# Antibody Fv variants against a DUF59 domain-containing protein

The target is a DUF59 domain-containing protein from a Geodermatophilaceae bacterium.

Target sequence: MTKPATLDEARNAKPALLAALAGDARVNGVGLGYDPAAGYLLKVNVTVPEAADVVPAVVAGVPVRTEVVGTIRPQ

Starting Fv, numbered sequentially along each chain: VH: QVQLVQSGAEVKKPGASVKVSCKASGYTSDDDEDSWVRQAPGQGLEWMGWIISGFDETSYNQKLQGRVTMTTDTSTSTAYMELRSLRSDDTAVYYCARESQSLGLLPLYWGQGTLVTVSS VL: DIVMTQSPDSLAVSLGERATINCKSSQSLLNSKTGINFLTWYQQKPGQPPKLLIYWASNRYSGVPDRFSGSGSGTDFTLTISSLQAEDVAVYYCQSNVGLPNTFGQGTKLEIK

This is the structural model for those sequences.
Amino acid sequence: MTKPATLDEARNAKPALLAALAGDARVNGVGLGYDPAAGYLLKVNVTVPEAADVVPAVVAGVPVRTEVVGTIRPQ
Amino acid sequence: QVQLVQSGAEVKKPGASVKVSCKASGYTSDDDEDSWVRQAPGQGLEWMGWIISGFDETSYNQKLQGRVTMTTDTSTSTAYMELRSLRSDDTAVYYCARESQSLGLLPLYWGQGTLVTVSS
Amino acid sequence: DIVMTQSPDSLAVSLGERATINCKSSQSLLNSKTGINFLTWYQQKPGQPPKLLIYWASNRYSGVPDRFSGSGSGTDFTLTISSLQAEDVAVYYCQSNVGLPNTFGQGTKLEIK
């Protein structure tokens, strides 16, 4: 069985995931999530469902999930 | 872009407590990490701790001897830092800082600072 | 605990010249799984909060002038200002950003010579 990811593992994996997604305008950002079975995980916020195709499923042993959100540009 | 606005300056006596607020406006997330940093007059920056709002996970600088509590209210996008059993060497400007989701782990956005003066 | 030590404590540099600020960590800031160095540089001017300059040791934040650069890995890091300008007068801080503790260096005051 895969060991649940810790908070520190997920926090420290965020930079690697951001680097892997760099330059894709459909990616709004990376946040943290939690699932009782998987532990802490990373959430990738994308503007369109098709952007999920470029999101890795795991980074540095931490699960990654994709969430579709709208584009917001504050002035 | 996120703007952080902190509560106003406070004057306290030794032994009292202070609770500083930090309200975020603009685009925010319920899993943002909020850090608290203080700076005594003429001194460097001191990390106090962080809180991740959606999970109520905290990490505190042990040098504060358990005198600090950090909380959040996600319905108002406000973070709080309470420091108890105040001493004169707690006189400082207290900053809140929030990570950017696009950079992760980095306190990109900073509040204007809150001066807390502890004097007998 | 992680101790962050900057050198020098203060530095005077002529306009247009190179300024170099060093930061040493008591423990490695390199995450072996990601290859990321969790070291951040900030600029602070009087009466203002700190401003982010360099993240992950060497990445310049958006809007930071090209004359600012960061280098180093593990325990030894450097902030370089290639051609000092008047607006660069400030105190500079490094910070470990590994989660606990996120310790700041003591700061380096940069002045015009």

All structures and binding effects described here are computed predictions, not measurements.

## Light-chain CDR1 and the first two heavy-chain loops

Binding-wise, the light-chain I36->D variant is predicted to be impaired relative to the starting design, which remains the running best. In CDR1, I36 rests against P15 of the target helix, and the aspartate variant cannot be placed reliably on the target. A proline ring offers a carboxylate no hydrogen-bond donor, so the likely problem is a charge set against a nonpolar surface.

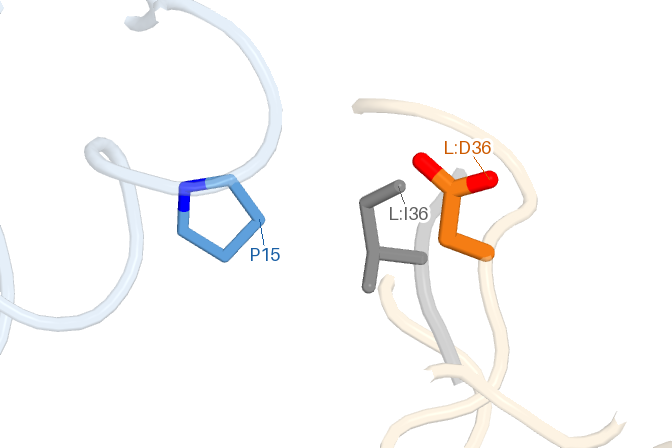
Light-chain I36->D near target P15, with the old side chain gray, the new one orange and target residues blue. Each close-up shows one of several predicted models, with close polar atoms joined by dashes; the text goes by what most predictions agree on, which may be fewer bonds.

Evaluated next are heavy-chain E33->I and F55->N with light-chain T34->S. This binder is predicted to bind far more weakly than the running best, and no dependable model of its complex emerges. Originally, heavy-chain E33 forms a salt bridge with target R11, heavy-chain F55 lies across target strand residues L32, G33 and Y34, and light-chain T34 meets target A16. The changes remove a charge, an aromatic ring and a methyl group together, so their shares of the loss are unknown.

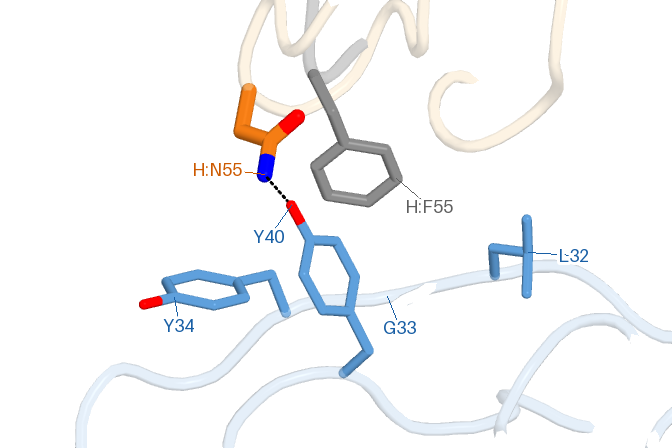
Heavy-chain F55->N with target L32, G33, Y34 and Y40.

Status of light-chain K33->Q: predicted affinity is roughly retained, and the running best stays as it is. The lysine leans on A60 in a target loop, whereas the glutamine finds no lasting partner. Heavy-chain E57 also stops resting against target Y40. Neither contact appears to contribute much.

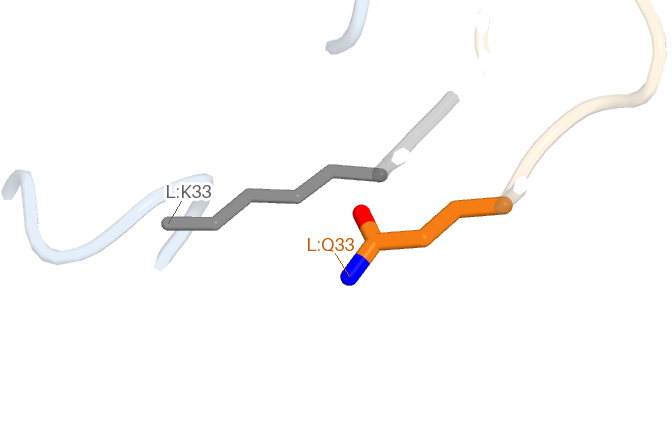
Light-chain K33->Q, with no target residue close enough to be drawn.

## Heavy-chain CDR3 and the surrounding loops

Heavy-chain S102->T greatly strengthens predicted binding to the target and is carried forward in the new running best. Serine and threonine both only graze target L18, while heavy-chain F55 and E57 lose their nonpolar contacts with target Y34 and Y40, respectively. The contacts do not explain the gain. One possibility is that the branched threonine steadies CDR3 in a shape that suits the target.

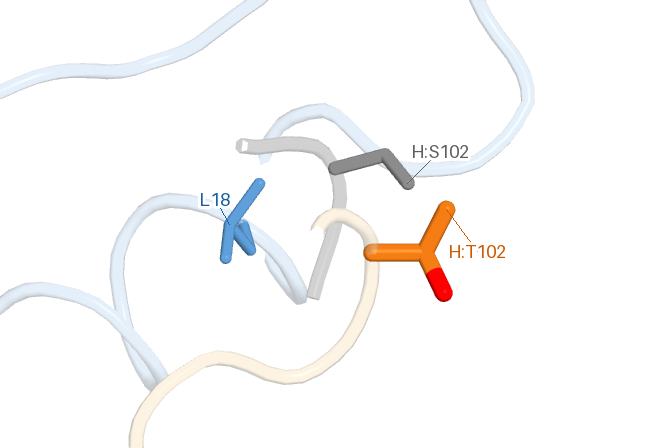
Heavy-chain S102->T beside target L18.

Swapped into the running best, heavy-chain T28->I and L103->V with light-chain N31->H severely impair predicted binding, and the set is dropped. Heavy-chain I28 brushes target Q75, where threonine had no regular contact. Heavy-chain L103 skims target P15 and L18, but the shorter valine reaches only L18. Light-chain H31 sits more fully against target N12 than asparagine did. Elsewhere, heavy-chain F55 regains target Y34 and heavy-chain I52 loses target R11. These modest differences do not identify the cause of so large a loss.

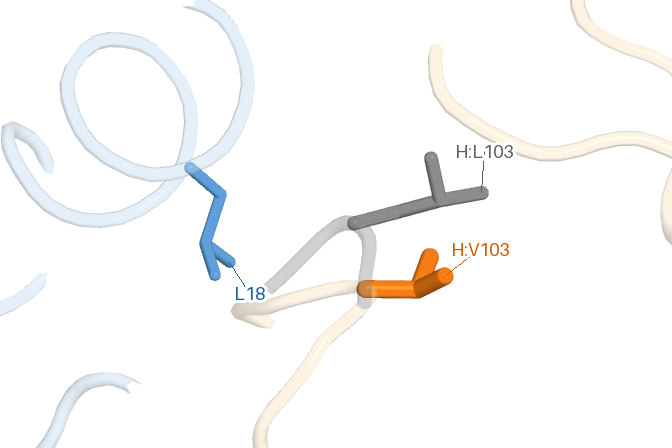
Heavy-chain L103->V beside target L18.

Binding-wise, the variant with heavy-chain I52->L and light-chain I36->T and F38->Y is predicted to be essentially unchanged, and it is not adopted. Heavy-chain L52 keeps target L32 but loses R11, and light-chain T36 gives up the isoleucine's contacts with target P15 and A16. Light-chain Y38 keeps the ring against target N12, adds a hydrogen bond to its backbone and reaches P15.

The binder also settles in a different position. Heavy-chain D31 leaves target G31 and the L32 backbone for a salt bridge with K43 and a hydrogen bond with N45. Heavy-chain W50 loses target R11, and heavy-chain D30 approaches the like charge of target E67. Gains and losses may cancel.

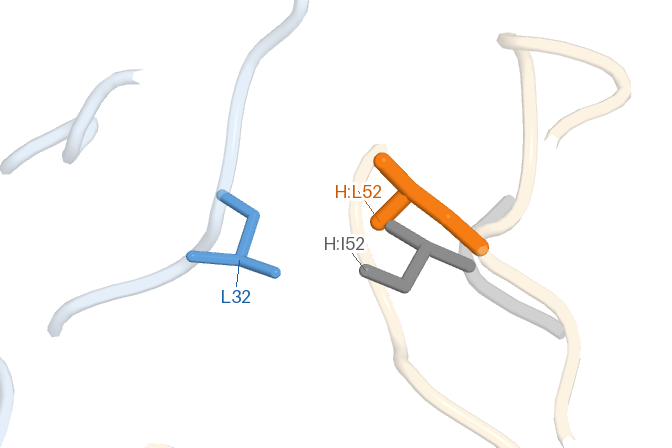
Heavy-chain I52->L beside target L32.

Evaluated together are heavy-chain L103->I and G104->K with light-chain F38->M. This binder is predicted to bind far more weakly than the running best. Heavy-chain L103 and G104 originally lie lightly against the target helix around P15 and L18. In the variant, I103 meets target V27 and K104 has no stable partner, while light-chain M38 trades target N12 for P15. The Fv moves, and heavy-chain I52 and L105 both lose target R11. A lysine may not fit where glycine lay so close to the helix, although the change is not tested alone.

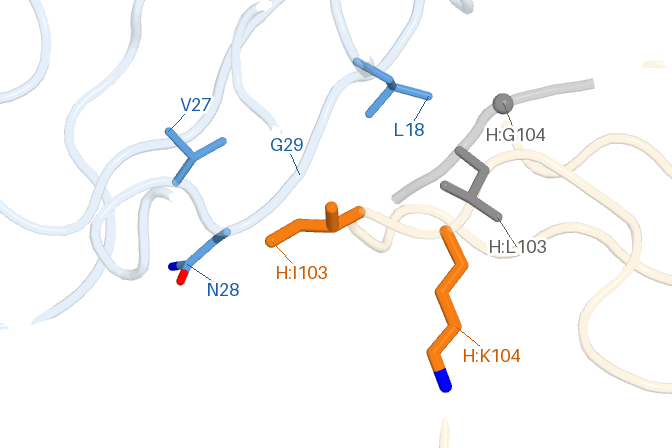
Heavy-chain G104->K and L103->I with target L18, V27, N28 and G29.

## Contacts along the target helix and strand

Status of light-chain N102->Y: predicted affinity is diminished versus the running best. The CDR3 asparagine has no consistent target contact, whereas the tyrosine hydrogen-bonds to target R11. Additional salt bridges join heavy-chain E33 to target K14 and heavy-chain E99 to target R11, but heavy-chain I52 loses target R11 and heavy-chain E57 loses target L7. In this background, the new polar contacts may not repay the disturbed packing.

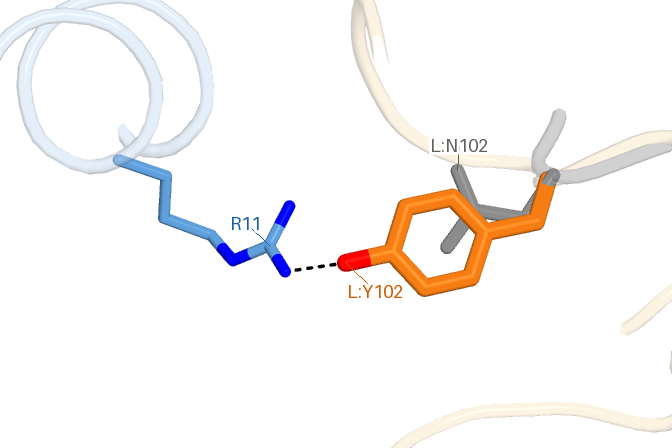
Light-chain N102->Y beside target R11.

Heavy-chain D31->E weakens predicted binding to the target. The CDR1 aspartate sits against target G31 and hydrogen-bonds to the backbone of L32. Glutamate still touches L32 and reaches target K43 for a salt bridge, but the backbone hydrogen bond is gone. The charge is the same, which suggests that the shorter side chain better matches the edge of this strand.

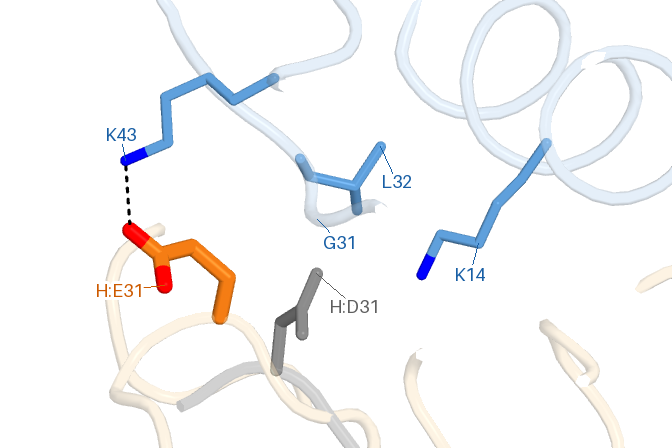
Heavy-chain D31->E with target K14, G31, L32 and K43.

Swapped into the running best, the light-chain F38->I change impairs predicted binding to the target. Phenylalanine lies against target N12, while isoleucine contacts P15 instead, and added contact between heavy-chain Q101 and target V30 does not compensate. A flat ring seems to suit this part of the helix: tyrosine keeps N12 in a variant that holds its ground, while methionine and isoleucine lose it in variants that fare worse.

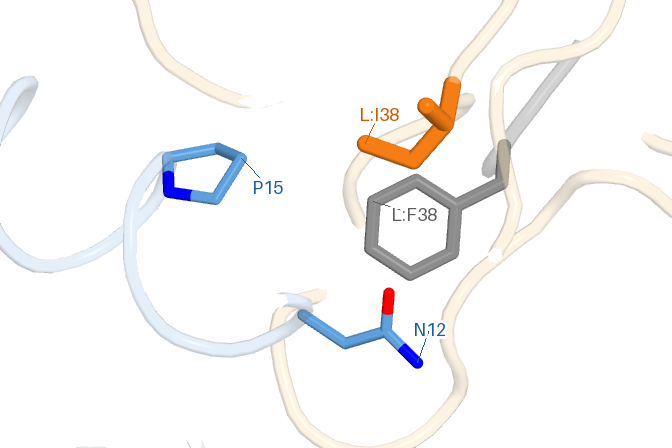
Light-chain F38->I with target N12 and P15.

Binding-wise, the variant with heavy-chain W50->R and light-chain K33->G and W56->S is predicted to be severely impaired. Its placement on the target is too uncertain to assign contacts. In the running best, heavy-chain W50 covers target L7 and R11, light-chain K33 touches target A60, and light-chain W56 rests on target P15. Removing both tryptophans and putting a positive charge near R11 are plausible causes, though they cannot be separated from each other or from the glycine.

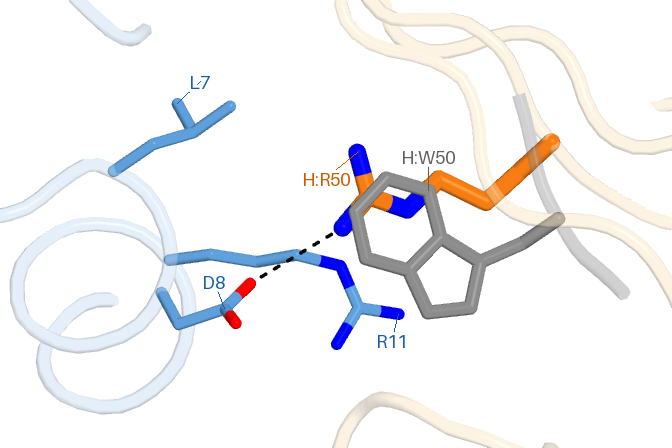
Heavy-chain W50->R with target L7, D8 and R11.

## Positions in and behind the binding loops

Evaluated next are heavy-chain D34->I with light-chain N31->H and N97->L. This binder is predicted to bind more strongly than the running best and replaces it, with all three changes carried forward. Light-chain H31 turns a glancing contact with target N12 into a fuller one. Heavy-chain position 34 and light-chain position 97 make no steady target contact before or after, so their new hydrophobic side chains may support the loops from within. Heavy-chain D31 gains packing against target L32, and heavy-chain Q101 gains packing and a backbone hydrogen bond with target V30. No single change can be credited, especially as the same histidine appeared in an earlier variant that fared much worse.

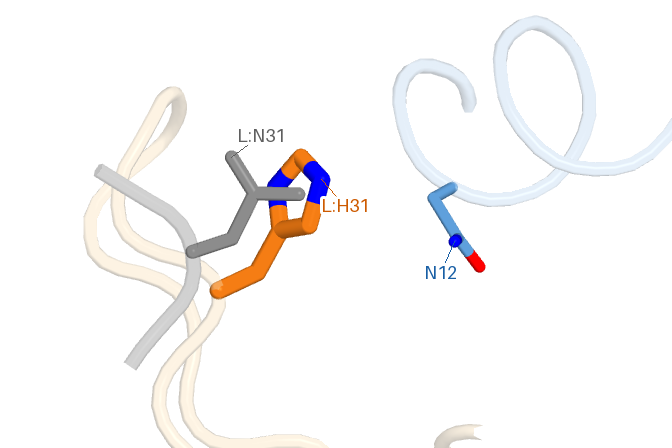
Light-chain N31->H beside target N12.

Status of heavy-chain E33->M, S100->L and L103->Y: predicted affinity is greatly diminished versus the running best. No trustworthy binding arrangement is found. Methionine cannot reproduce the salt bridge from E33 to target R11. The other changes add bulk to CDR3, where S100 had no regular target contact and L103 only brushed target L18. Lost charge pairing and a distorted loop are both possible explanations.

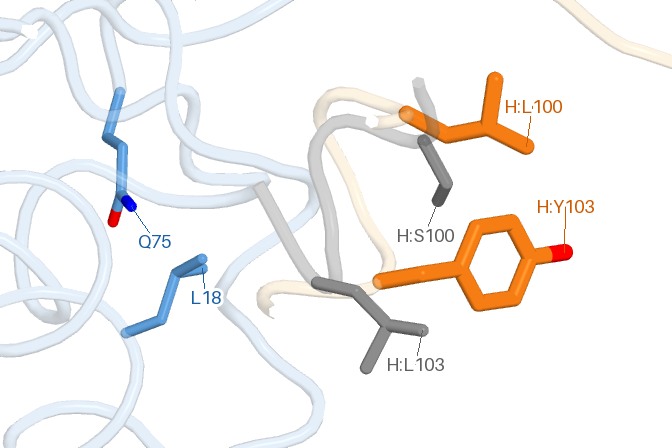
Heavy-chain L103->Y and S100->L with target L18 and Q75.

Light-chain N102->Y, now made in the updated running best, leaves predicted binding about unchanged and is not retained at this step. Tyrosine again supplies a hydrogen bond to target R11 that asparagine lacks. Heavy-chain F55 gains target Y34, while heavy-chain I52 loses target L32 and light-chain K33 loses target A60. The same change was unfavorable earlier, so its effect appears to depend on the surrounding residues.

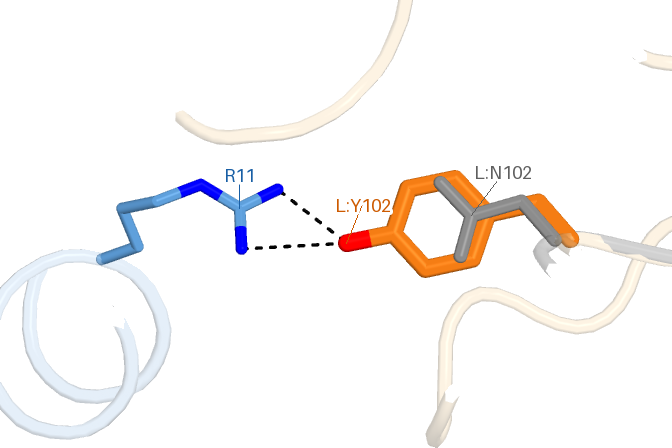
Light-chain N102->Y and target R11.

Swapped into the running best, heavy-chain G54->A with light-chain L29->V and N102->Y boosts predicted binding, and all three changes are carried forward. Light-chain Y102 hydrogen-bonds to target R11 as before, and the other two positions have no persistent target contact in either form. Heavy-chain F55, next to the new alanine, now reaches target L7, while heavy-chain E57 loses its hydrogen bond to target Y40. Because the tyrosine alone was neutral in this background, the gain probably involves one or both of the other changes, perhaps through loop shape.

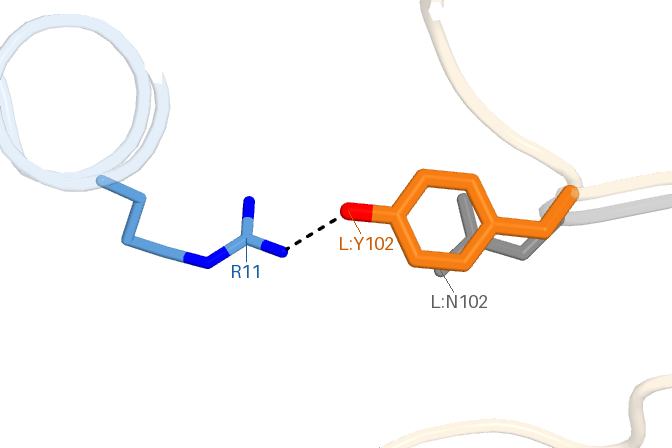
Light-chain N102->Y, in the combined variant, beside target R11.

## The CDR3 loop between helix and strand

Binding-wise, the heavy-chain L105->Y variant is predicted to be impaired. Leucine spans target R11 and P15, a turn apart on the helix, whereas tyrosine keeps only R11. Heavy-chain E57 recovers its hydrogen bond to target Y40, but heavy-chain F55 loses target L7. The compact aliphatic side chain probably fits this stretch of helix better than a long, rigid ring.

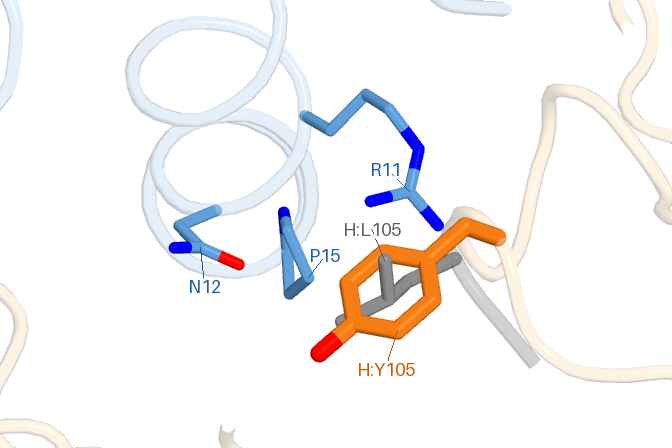
Heavy-chain L105->Y with target R11, N12 and P15.

Evaluated together are heavy-chain L103->D and G104->K with light-chain T34->I. This binder is predicted to bind far more weakly than the running best. Heavy-chain positions 103 and 104 leave the target helix, with D103 skimming N28 and G29 and K104 lying against V27 and N28. Light-chain I34 meets target N12 and A13 in place of A16. The binder is displaced, and heavy-chain L105 loses both target R11 and P15. Both variants containing G104->K move in the model, which suggests crowding, but both also replace L103.

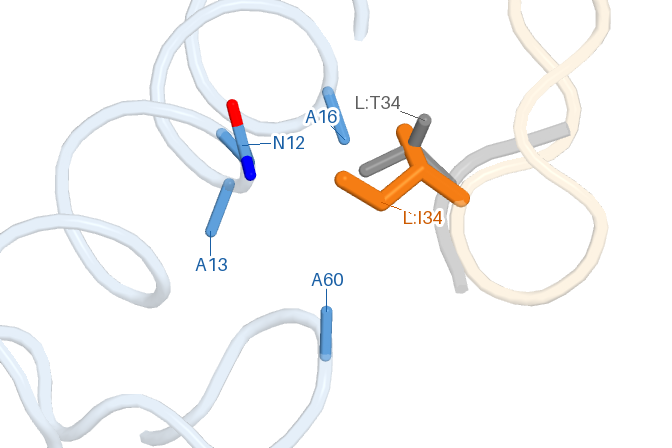
Light-chain T34->I with target N12, A13, A16 and A60.

Status of heavy-chain Y27->H and T102->Y with light-chain I36->L: predicted affinity is about level with the running best, which is kept. Heavy-chain H27 rests against target R73, where tyrosine only grazed I72. Heavy-chain Y102 replaces light contacts with target L18 and N28 by packing against N28 and G29 and a hydrogen bond to the N28 backbone. Light-chain L36 keeps target P15 but loses A16. The added contacts bring no net gain, possibly because of what the replaced residues contributed.

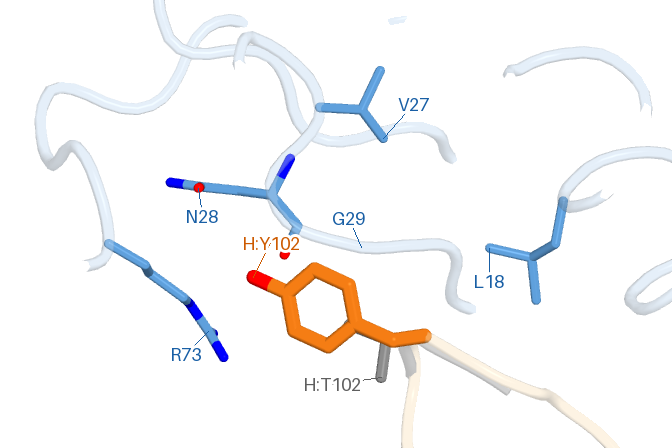
Heavy-chain T102->Y with target L18, V27, N28, G29 and R73.

## The resulting design and its interface

The best design overall carries heavy-chain D34->I, G54->A and S102->T with light-chain L29->V, N31->H and N97->L, plus light-chain N102->Y. It is predicted to bind far more strongly than the starting Fv, and its interface is modelled with confidence.

Final sequence: VH: QVQLVQSGAEVKKPGASVKVSCKASGYTSDDDEISWVRQAPGQGLEWMGWIISAFDETSYNQKLQGRVTMTTDTSTSTAYMELRSLRSDDTAVYYCARESQTLGLLPLYWGQGTLVTVSS VL: DIVMTQSPDSLAVSLGERATINCKSSQSVLHSKTGINFLTWYQQKPGQPPKLLIYWASNRYSGVPDRFSGSGSGTDFTLTISSLQAEDVAVYYCQSLVGLPYTFGQGTKLEIK

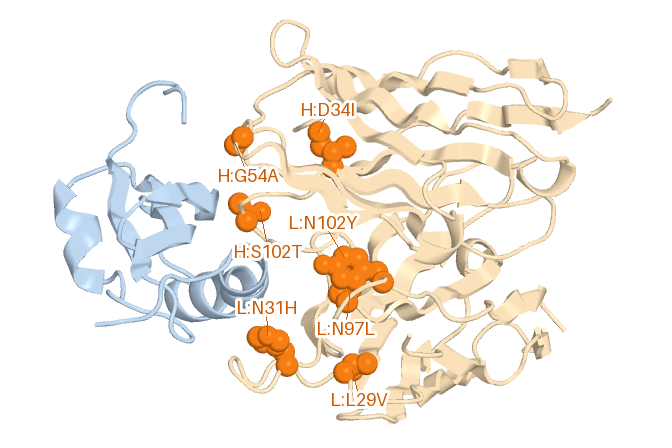
The whole final complex, with the target pale blue, the binder pale orange and side chains that differ from the start shown as orange spheres.

Along the target helix, the predictions favor acidic partners for the basic residues, surrounded by nonpolar packing. Heavy-chain E33 pairs with target R11 and heavy-chain E99 with target K14, while heavy-chain W50 and I52 cover target L7 and R11. Leucine is preferred to tyrosine at heavy-chain 105, between target R11 and P15. Target N12, P15 and A16 suit an aromatic ring at light-chain 38 and an uncharged side chain at light-chain 36, with light-chain H31, T34 and W56 completing the patch. Light-chain Y102 and K33 reach target R11 and E9, respectively, although neither shows a benefit when varied alone.

Along the target strand, the models favor a short aspartate at heavy-chain 31 for the L32 backbone. They also retain backbone pairing between heavy-chain Q101 and target V30, and the ring of heavy-chain F55 across target L7, L32, G33, Y34 and Y40. Threonine is strongly preferred to serine at heavy-chain 102 despite its slight contact, a sign that residues shaping the loops may matter as much as those touching the target.

The predictions disfavor aspartate at light-chain 36, isoleucine at light-chain 38 and glutamate at heavy-chain 31. On the less direct evidence of combined changes, they also argue against replacing heavy-chain E33, F55, L103 or G104, or giving up the tryptophans that lie against the helix.